Mutating a minibinder against ribosomal protein mL67

The binder covered a largely basic surface of Schizosaccharomyces large ribosomal subunit protein mL67. Part of it was a helix presenting proline and valine beside a run of arginines and a lysine, and the rest was a set of loops mixing polar, nonpolar and charged side chains. All structures and binding outcomes here were computational predictions, with nothing measured in the lab.

Target sequence: MLEKNKYLYIFRHIQTNQVLLSQGNVLKKTALFQLPYPLQKPVAPNGMRPAKLRKDHWVPLLKVEFPNESMFQSVFMQLLNYRKYRSVQPLTSDLLKLPIPVRRRKIMRQEVPNTIADLADILNKEKFPENSVRLQLSDKSDSEYADWPPSVQIDSEEIKLSRGFREKTTVDEAR

Starting binder, 80 residues: ETRLERVIDAITIKYYKEIKAAGVSDDESDYIFDEAIDEAEGETEEERQREQVIYLREGLKSNLPPELFNRIYLELLKNQ

Predicted complex (target, then binder):
């Protein structure tokens, strides 16, 4: 059996609540391509560029351990498809009444609850064995955004890493 | 939503026509707020929000006529 990635890592932006999905416990700059247009930030008044990756602005939201790589890949791709689908949906009349800058900010503020709900929806539709999917959150109250299937075991311990998913060491705390 | 986010949204709604009349496009408005968020630092949300207001002040000052800037900024401070 080959050792392959079976962990989903989700980061959130500390201010905007935007979400990035990652296969690794450290964000790569290419993850920024997940940000949907028109929600991508302009860099200058006459140009559009990917948002700068500020490592101190992206913190752990949640981590999921799947039974195997195949299940991880299936859920990961479905989550990306949910985000793409949402990015092209017609906006509600309430959002359309708002000035575009306000509309964009309100949409970004929903990414955390939306992503958690999407993950739960996918897991409810999958037929994973009971307690076979381990979910760990940085804030356990975020689990209330969704109803979780019996396959999901929510870890009682919150993620306590200050900047990423890797465990702290004495070297990290010493700087 | 935080209190600062609600205040910023309310101010944007209230002054939207004047901001547009001053020549600030929707994309430029997003840029001003995004820069404030990207440049703000702090270990707590409160620290980051205070710094965000500082950067927001500079971005608004640079892009708006002085009288509009003063009205917007005073309202931002009153509602913090």

Each design was made from the baseline, the best binder up to that point, and compared with it. Mutations always refer to the binder.

Design 1. Q52M replaced a helix 3 glutamine that only grazed target Q15. The design outperformed the starting binder in silico by a wide margin and became the baseline. Methionine also just grazed that residue, and binder D34 lost its contact with target K41, so the interface did not explain the gain. Methionine may have suited the binder's own fold better.

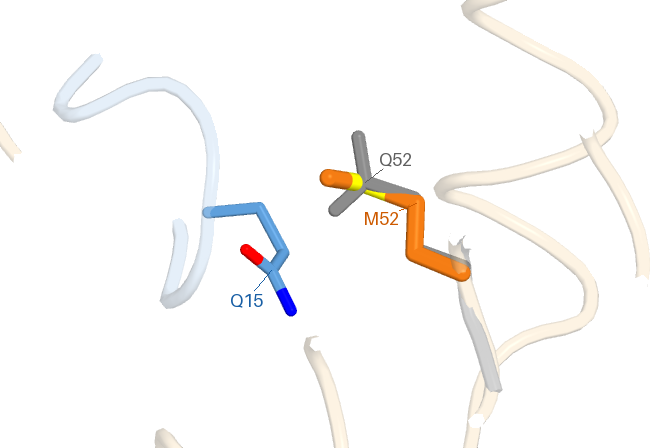
Q52M beside target Q15, with the old side chain in gray, the new one in orange and the target in blue. Each close-up shows one of several predicted models, with close polar atoms joined by dashes; the discussion ignores those that don't recur across predictions.

Design 2. T12V changed a helix 1 threonine that rested against target V102 and hydrogen-bonded to target R105. It underperformed badly, and the binder could not be placed reliably. Valine has nearly the same shape but no hydroxyl, which suggested that the hydrogen bond mattered.

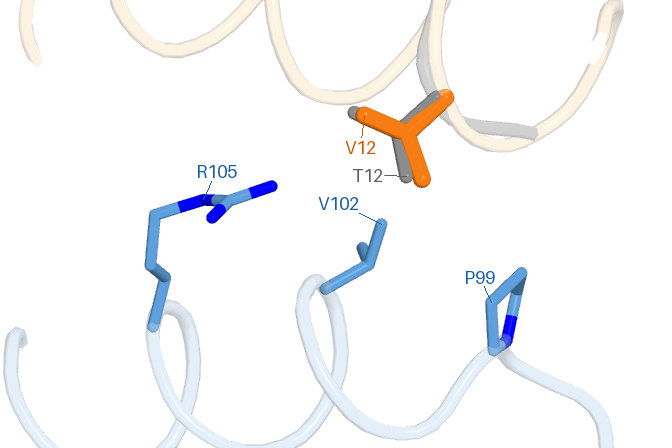
T12V with target P99, V102 and R105.

Design 3. I37K altered a helix 2 isoleucine lying against target Q15 and T16. Predicted binding fell far below the baseline, with no dependable pose. A positive charge was probably unwelcome near the target's arginines.

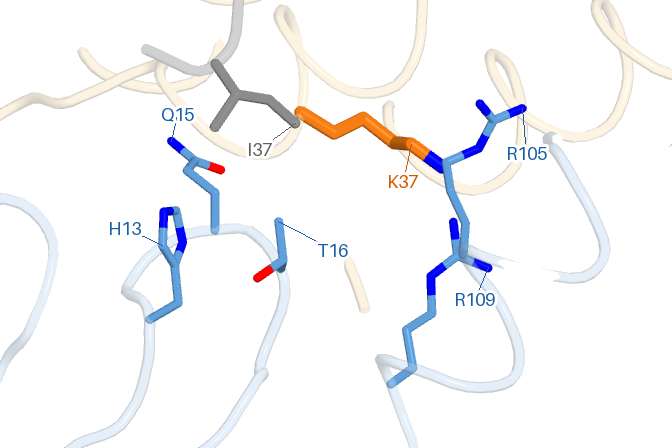
I37K laid onto the earlier pose, with target H13, Q15, T16, R105 and R109.

Design 4. Y16E swapped out the helix 1 tyrosine that sat on target P99. This one underperformed in silico. Glutamate still reached the proline, and binder M52 settled against target Q15, but an aromatic face likely suited the proline ring better than a flexible acid did.

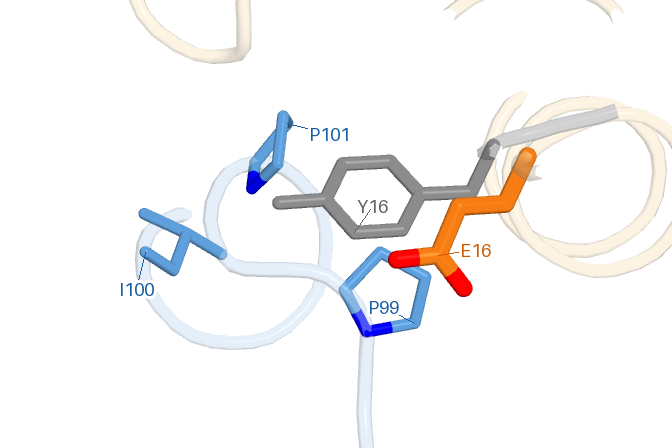
Y16E with target P99, I100 and P101.

Design 5. E5Q+R48S changed a helix 1 glutamate salt-bridged to target R109 and a helix 3 arginine lying against target I14 and Q15. The pair roughly matched the baseline and was not kept. Both new residues hydrogen-bonded to target Q15, and the glutamine stayed against target R109. Binder E45 gained a salt bridge to target R12 and binder M52 met target Q15, while binder Y31 left target K41. Gains and losses may have cancelled.

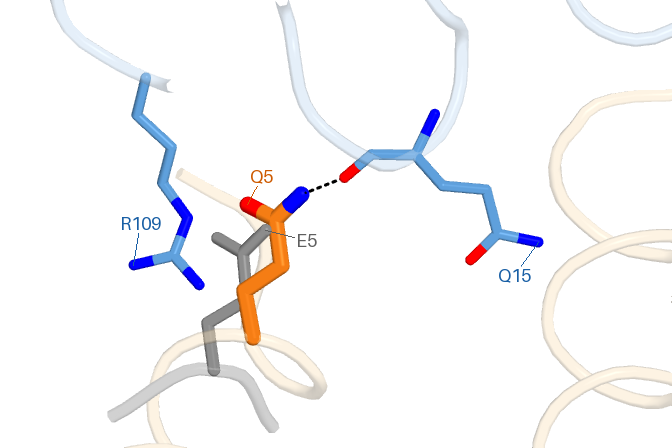
E5Q with target Q15 and R109.

Design 6. D38E lengthened a helix 2 aspartate that made a backbone hydrogen bond to target R54. The baseline outperformed it in silico. That bond survived, so the contacts offered no clear reason.

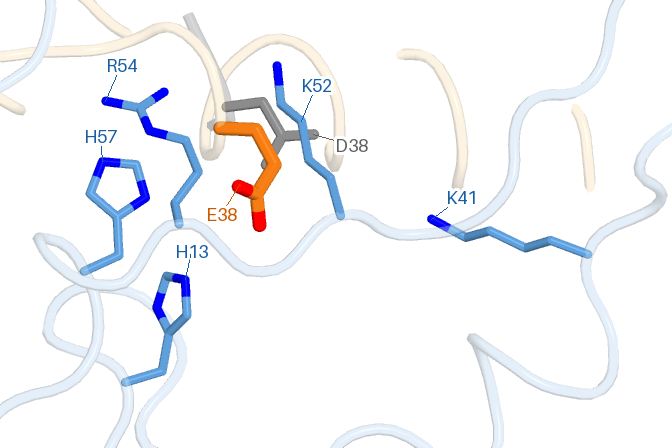
D38E with target H13, K41, K52, R54 and H57.

Design 7. D9N+D38G removed the same aspartate along with one in helix 1, which touched target V102 and formed salt bridges to target R105, K106 and R109. The design underperformed heavily and gave no trustworthy pose. Lost charge pairing or a helix loosened by glycine could each have been responsible.

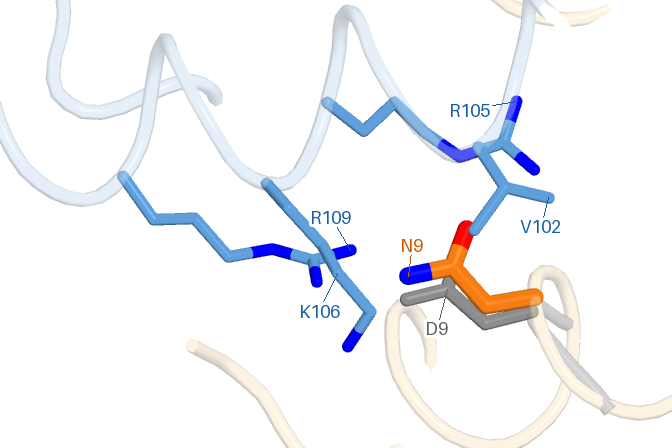
D9N laid onto the earlier pose, with target V102, R105, K106 and R109.

Design 8. D38T put threonine at the position bonded through the backbone to target R54. The computed result was far worse than the baseline. Threonine kept that bond and added packing and a backbone hydrogen bond with target H57, but binder D30 came off target P101. A beta-branched residue may have shifted helix 2, costing more than the local contacts returned.

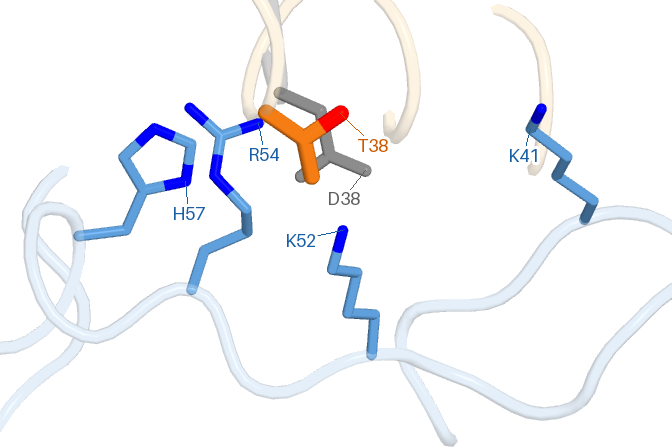
D38T with target K41, K52, R54 and H57.

Design 9. D38Y+E41D changed that aspartate, with its bond to target R54, and a loop glutamate that only brushed the same arginine. Together they underperformed in silico. Tyrosine lay against target H13 and T16 and hydrogen-bonded to target Q18 and, through the backbone, H57. The new aspartate paired with target R54 but sat near target D56, where repulsion may have offset the gains. Neither mutation was tested alone.

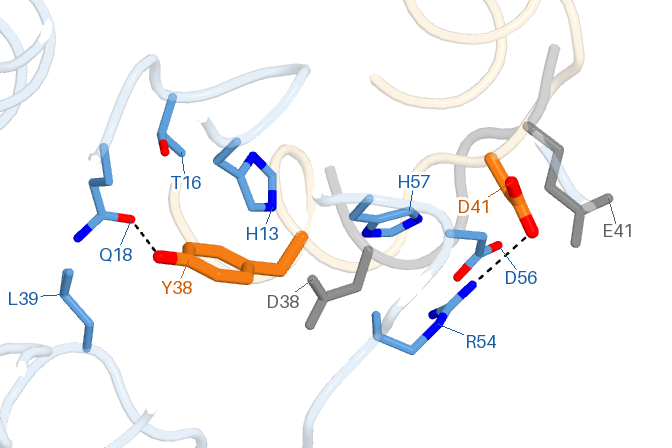
D38Y+E41D with target H13, T16, Q18, R54, D56 and H57.

Design 10. D9Y+D26R replaced the aspartate paired with target R105, K106 and R109, and a helix 2 aspartate resting on target I100 and P101. Modelled binding dropped sharply, and no convincing complex emerged. Removing acids while adding an arginine plausibly spoiled the charge match with this basic helix.

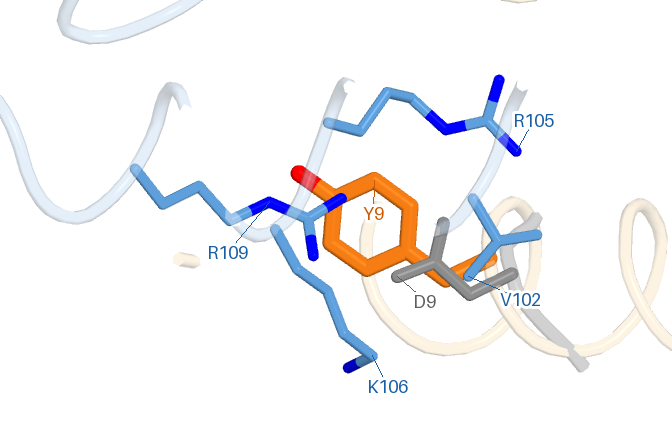
D9Y laid onto the earlier pose, with target V102, R105, K106 and R109.

Design 11. D9E added a methylene to the acid facing target V102, R105, K106 and R109. It underperformed the baseline by a large margin. Glutamate held the other contacts but lost the salt bridge to target R105, and binder T12 lost its hydrogen bond to that arginine too. The site apparently depended on side-chain length as well as charge.

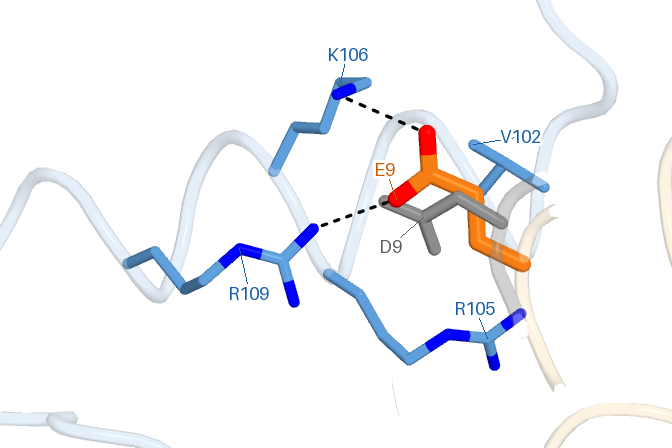
D9E with target V102, R105, K106 and R109.

Design 12. Y31N+F33Y changed two helix 2 aromatics, the first lying against target K41 and the second just reaching target R105. The pair outperformed the baseline in silico and was carried forward with Q52M. Asparagine touched target V43, and the new tyrosine lay against target R105. Aromatic rings pair well with arginine, which may have helped, though the credit could not be divided between the mutations.

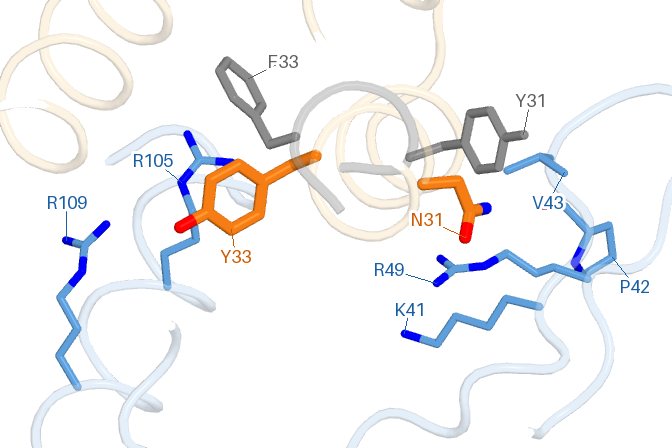
Y31N+F33Y with target K41, P42, V43, R49, R105 and R109.

Design 13. E5T+M52G replaced the glutamate paired with target R109 and the methionine, which by now rested on target Q15. This design fell far short in silico, and its placement was uncertain. Threonine cannot form the salt bridge, and glycine gives up both packing and helix stability, so either could have hurt.

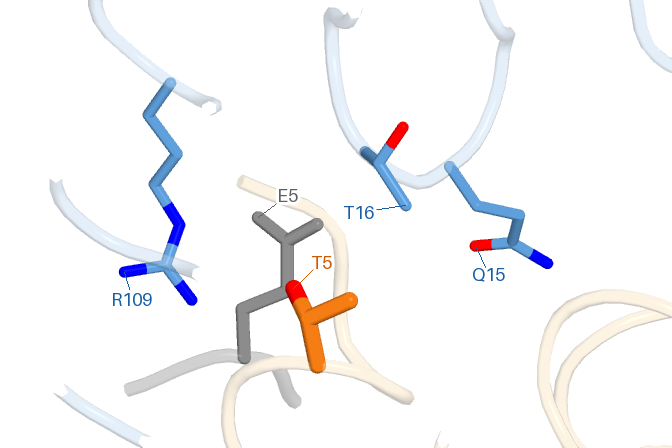
E5T with target Q15, T16 and R109.

Design 14. E5L+E43W exchanged glutamates in helix 1 and a loop, salt-bridged to target R109 and R163 respectively. It strongly underperformed in silico. Each new side chain still touched its arginine, without the charge pairing. Binder E1 and D9 also lost salt bridges to target K106, although binder D34 gained one to target K41. Nonpolar contact seemed a poor substitute for acids here.

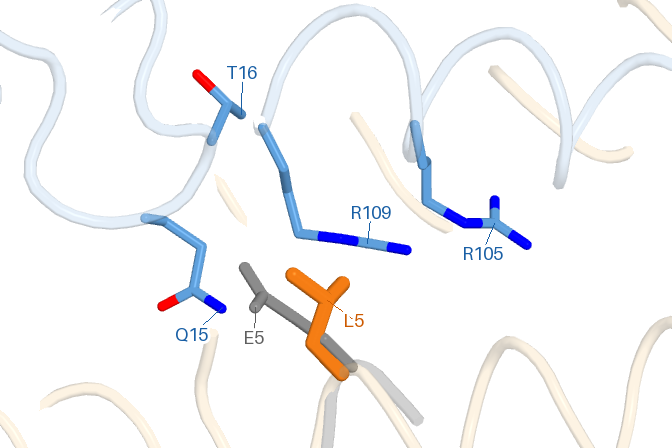
E5L with target Q15, T16, R105 and R109.

Design 15. D26E+E28R altered helix 2 acids, the first against target I100 and P101 and the second skimming target V43. The baseline outperformed it by a long way. The new glutamate kept the same partners, while the arginine found no stable one. Added positive charge may have been unfavorable, but the contacts left the loss unexplained.

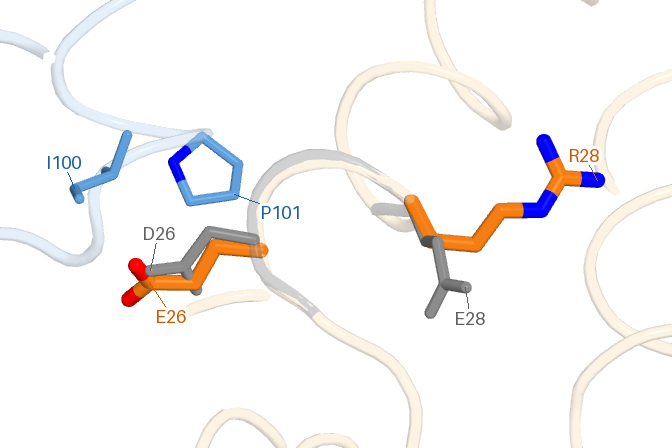
D26E+E28R with target I100 and P101, the old binder laid onto the new pose.

Design 16. D34L+Q49E changed a helix 2 aspartate with no consistent target partner and a helix 3 glutamine at the edge of target Q15. It outperformed the baseline in silico and replaced it. Leucine met target L39, and glutamate hydrogen-bonded to target Q15. Binder E41 gained a salt bridge to target R54 while nearing the like-charged target D56. Binder E1 lost its bridge to target K106, and binder E5 its packing against target R109. The leucine pairing, the hydrogen bond or both may have supplied the gain.

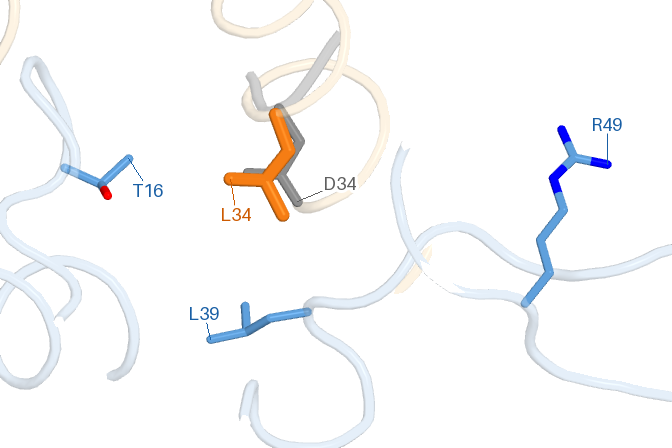
D34L with target T16, L39 and R49.

The best design overall was design 16, carrying Y31N+F33Y+D34L+Q49E+Q52M. It far outperformed the starting binder in silico, and its interface was predicted with confidence.

Final sequence: ETRLERVIDAITIKYYKEIKAAGVSDDESDNIYLEAIDEAEGETEEEREREMVIYLREGLKSNLPPELFNRIYLELLKNQ

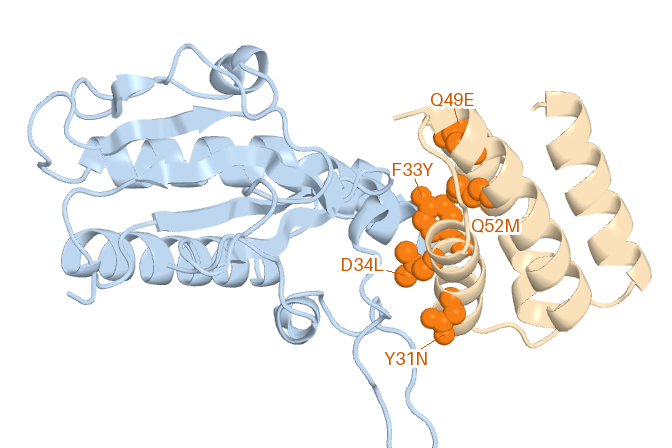
The final complex, with the target in pale blue, the binder in pale orange and side chains that differ from the start as orange spheres.

Against the target's basic helix, the predictions favored well-placed acids and a hydroxyl: a short aspartate at binder position 9 and threonine at 12, both engaging target R105. Tyrosine at 16 was preferred to glutamate over target P99. Binder I13 covered target P99 and V102, and binder D27 and D30 paired with target R104, though these were never varied.

Along the target's loops, the predictions favored isoleucine at binder position 37, aspartate at 38 and methionine at 52, the last giving the largest gain without an evident interface cause. Asparagine at 31 with tyrosine at 33, and leucine at 34 with glutamate at 49, were supported only as pairs. The changes to avoid, by these predictions, were adding positive charge, trading salt-bridging acids for nonpolar residues, and assuming that conservative swaps such as D9E, T12V or D38E would be harmless.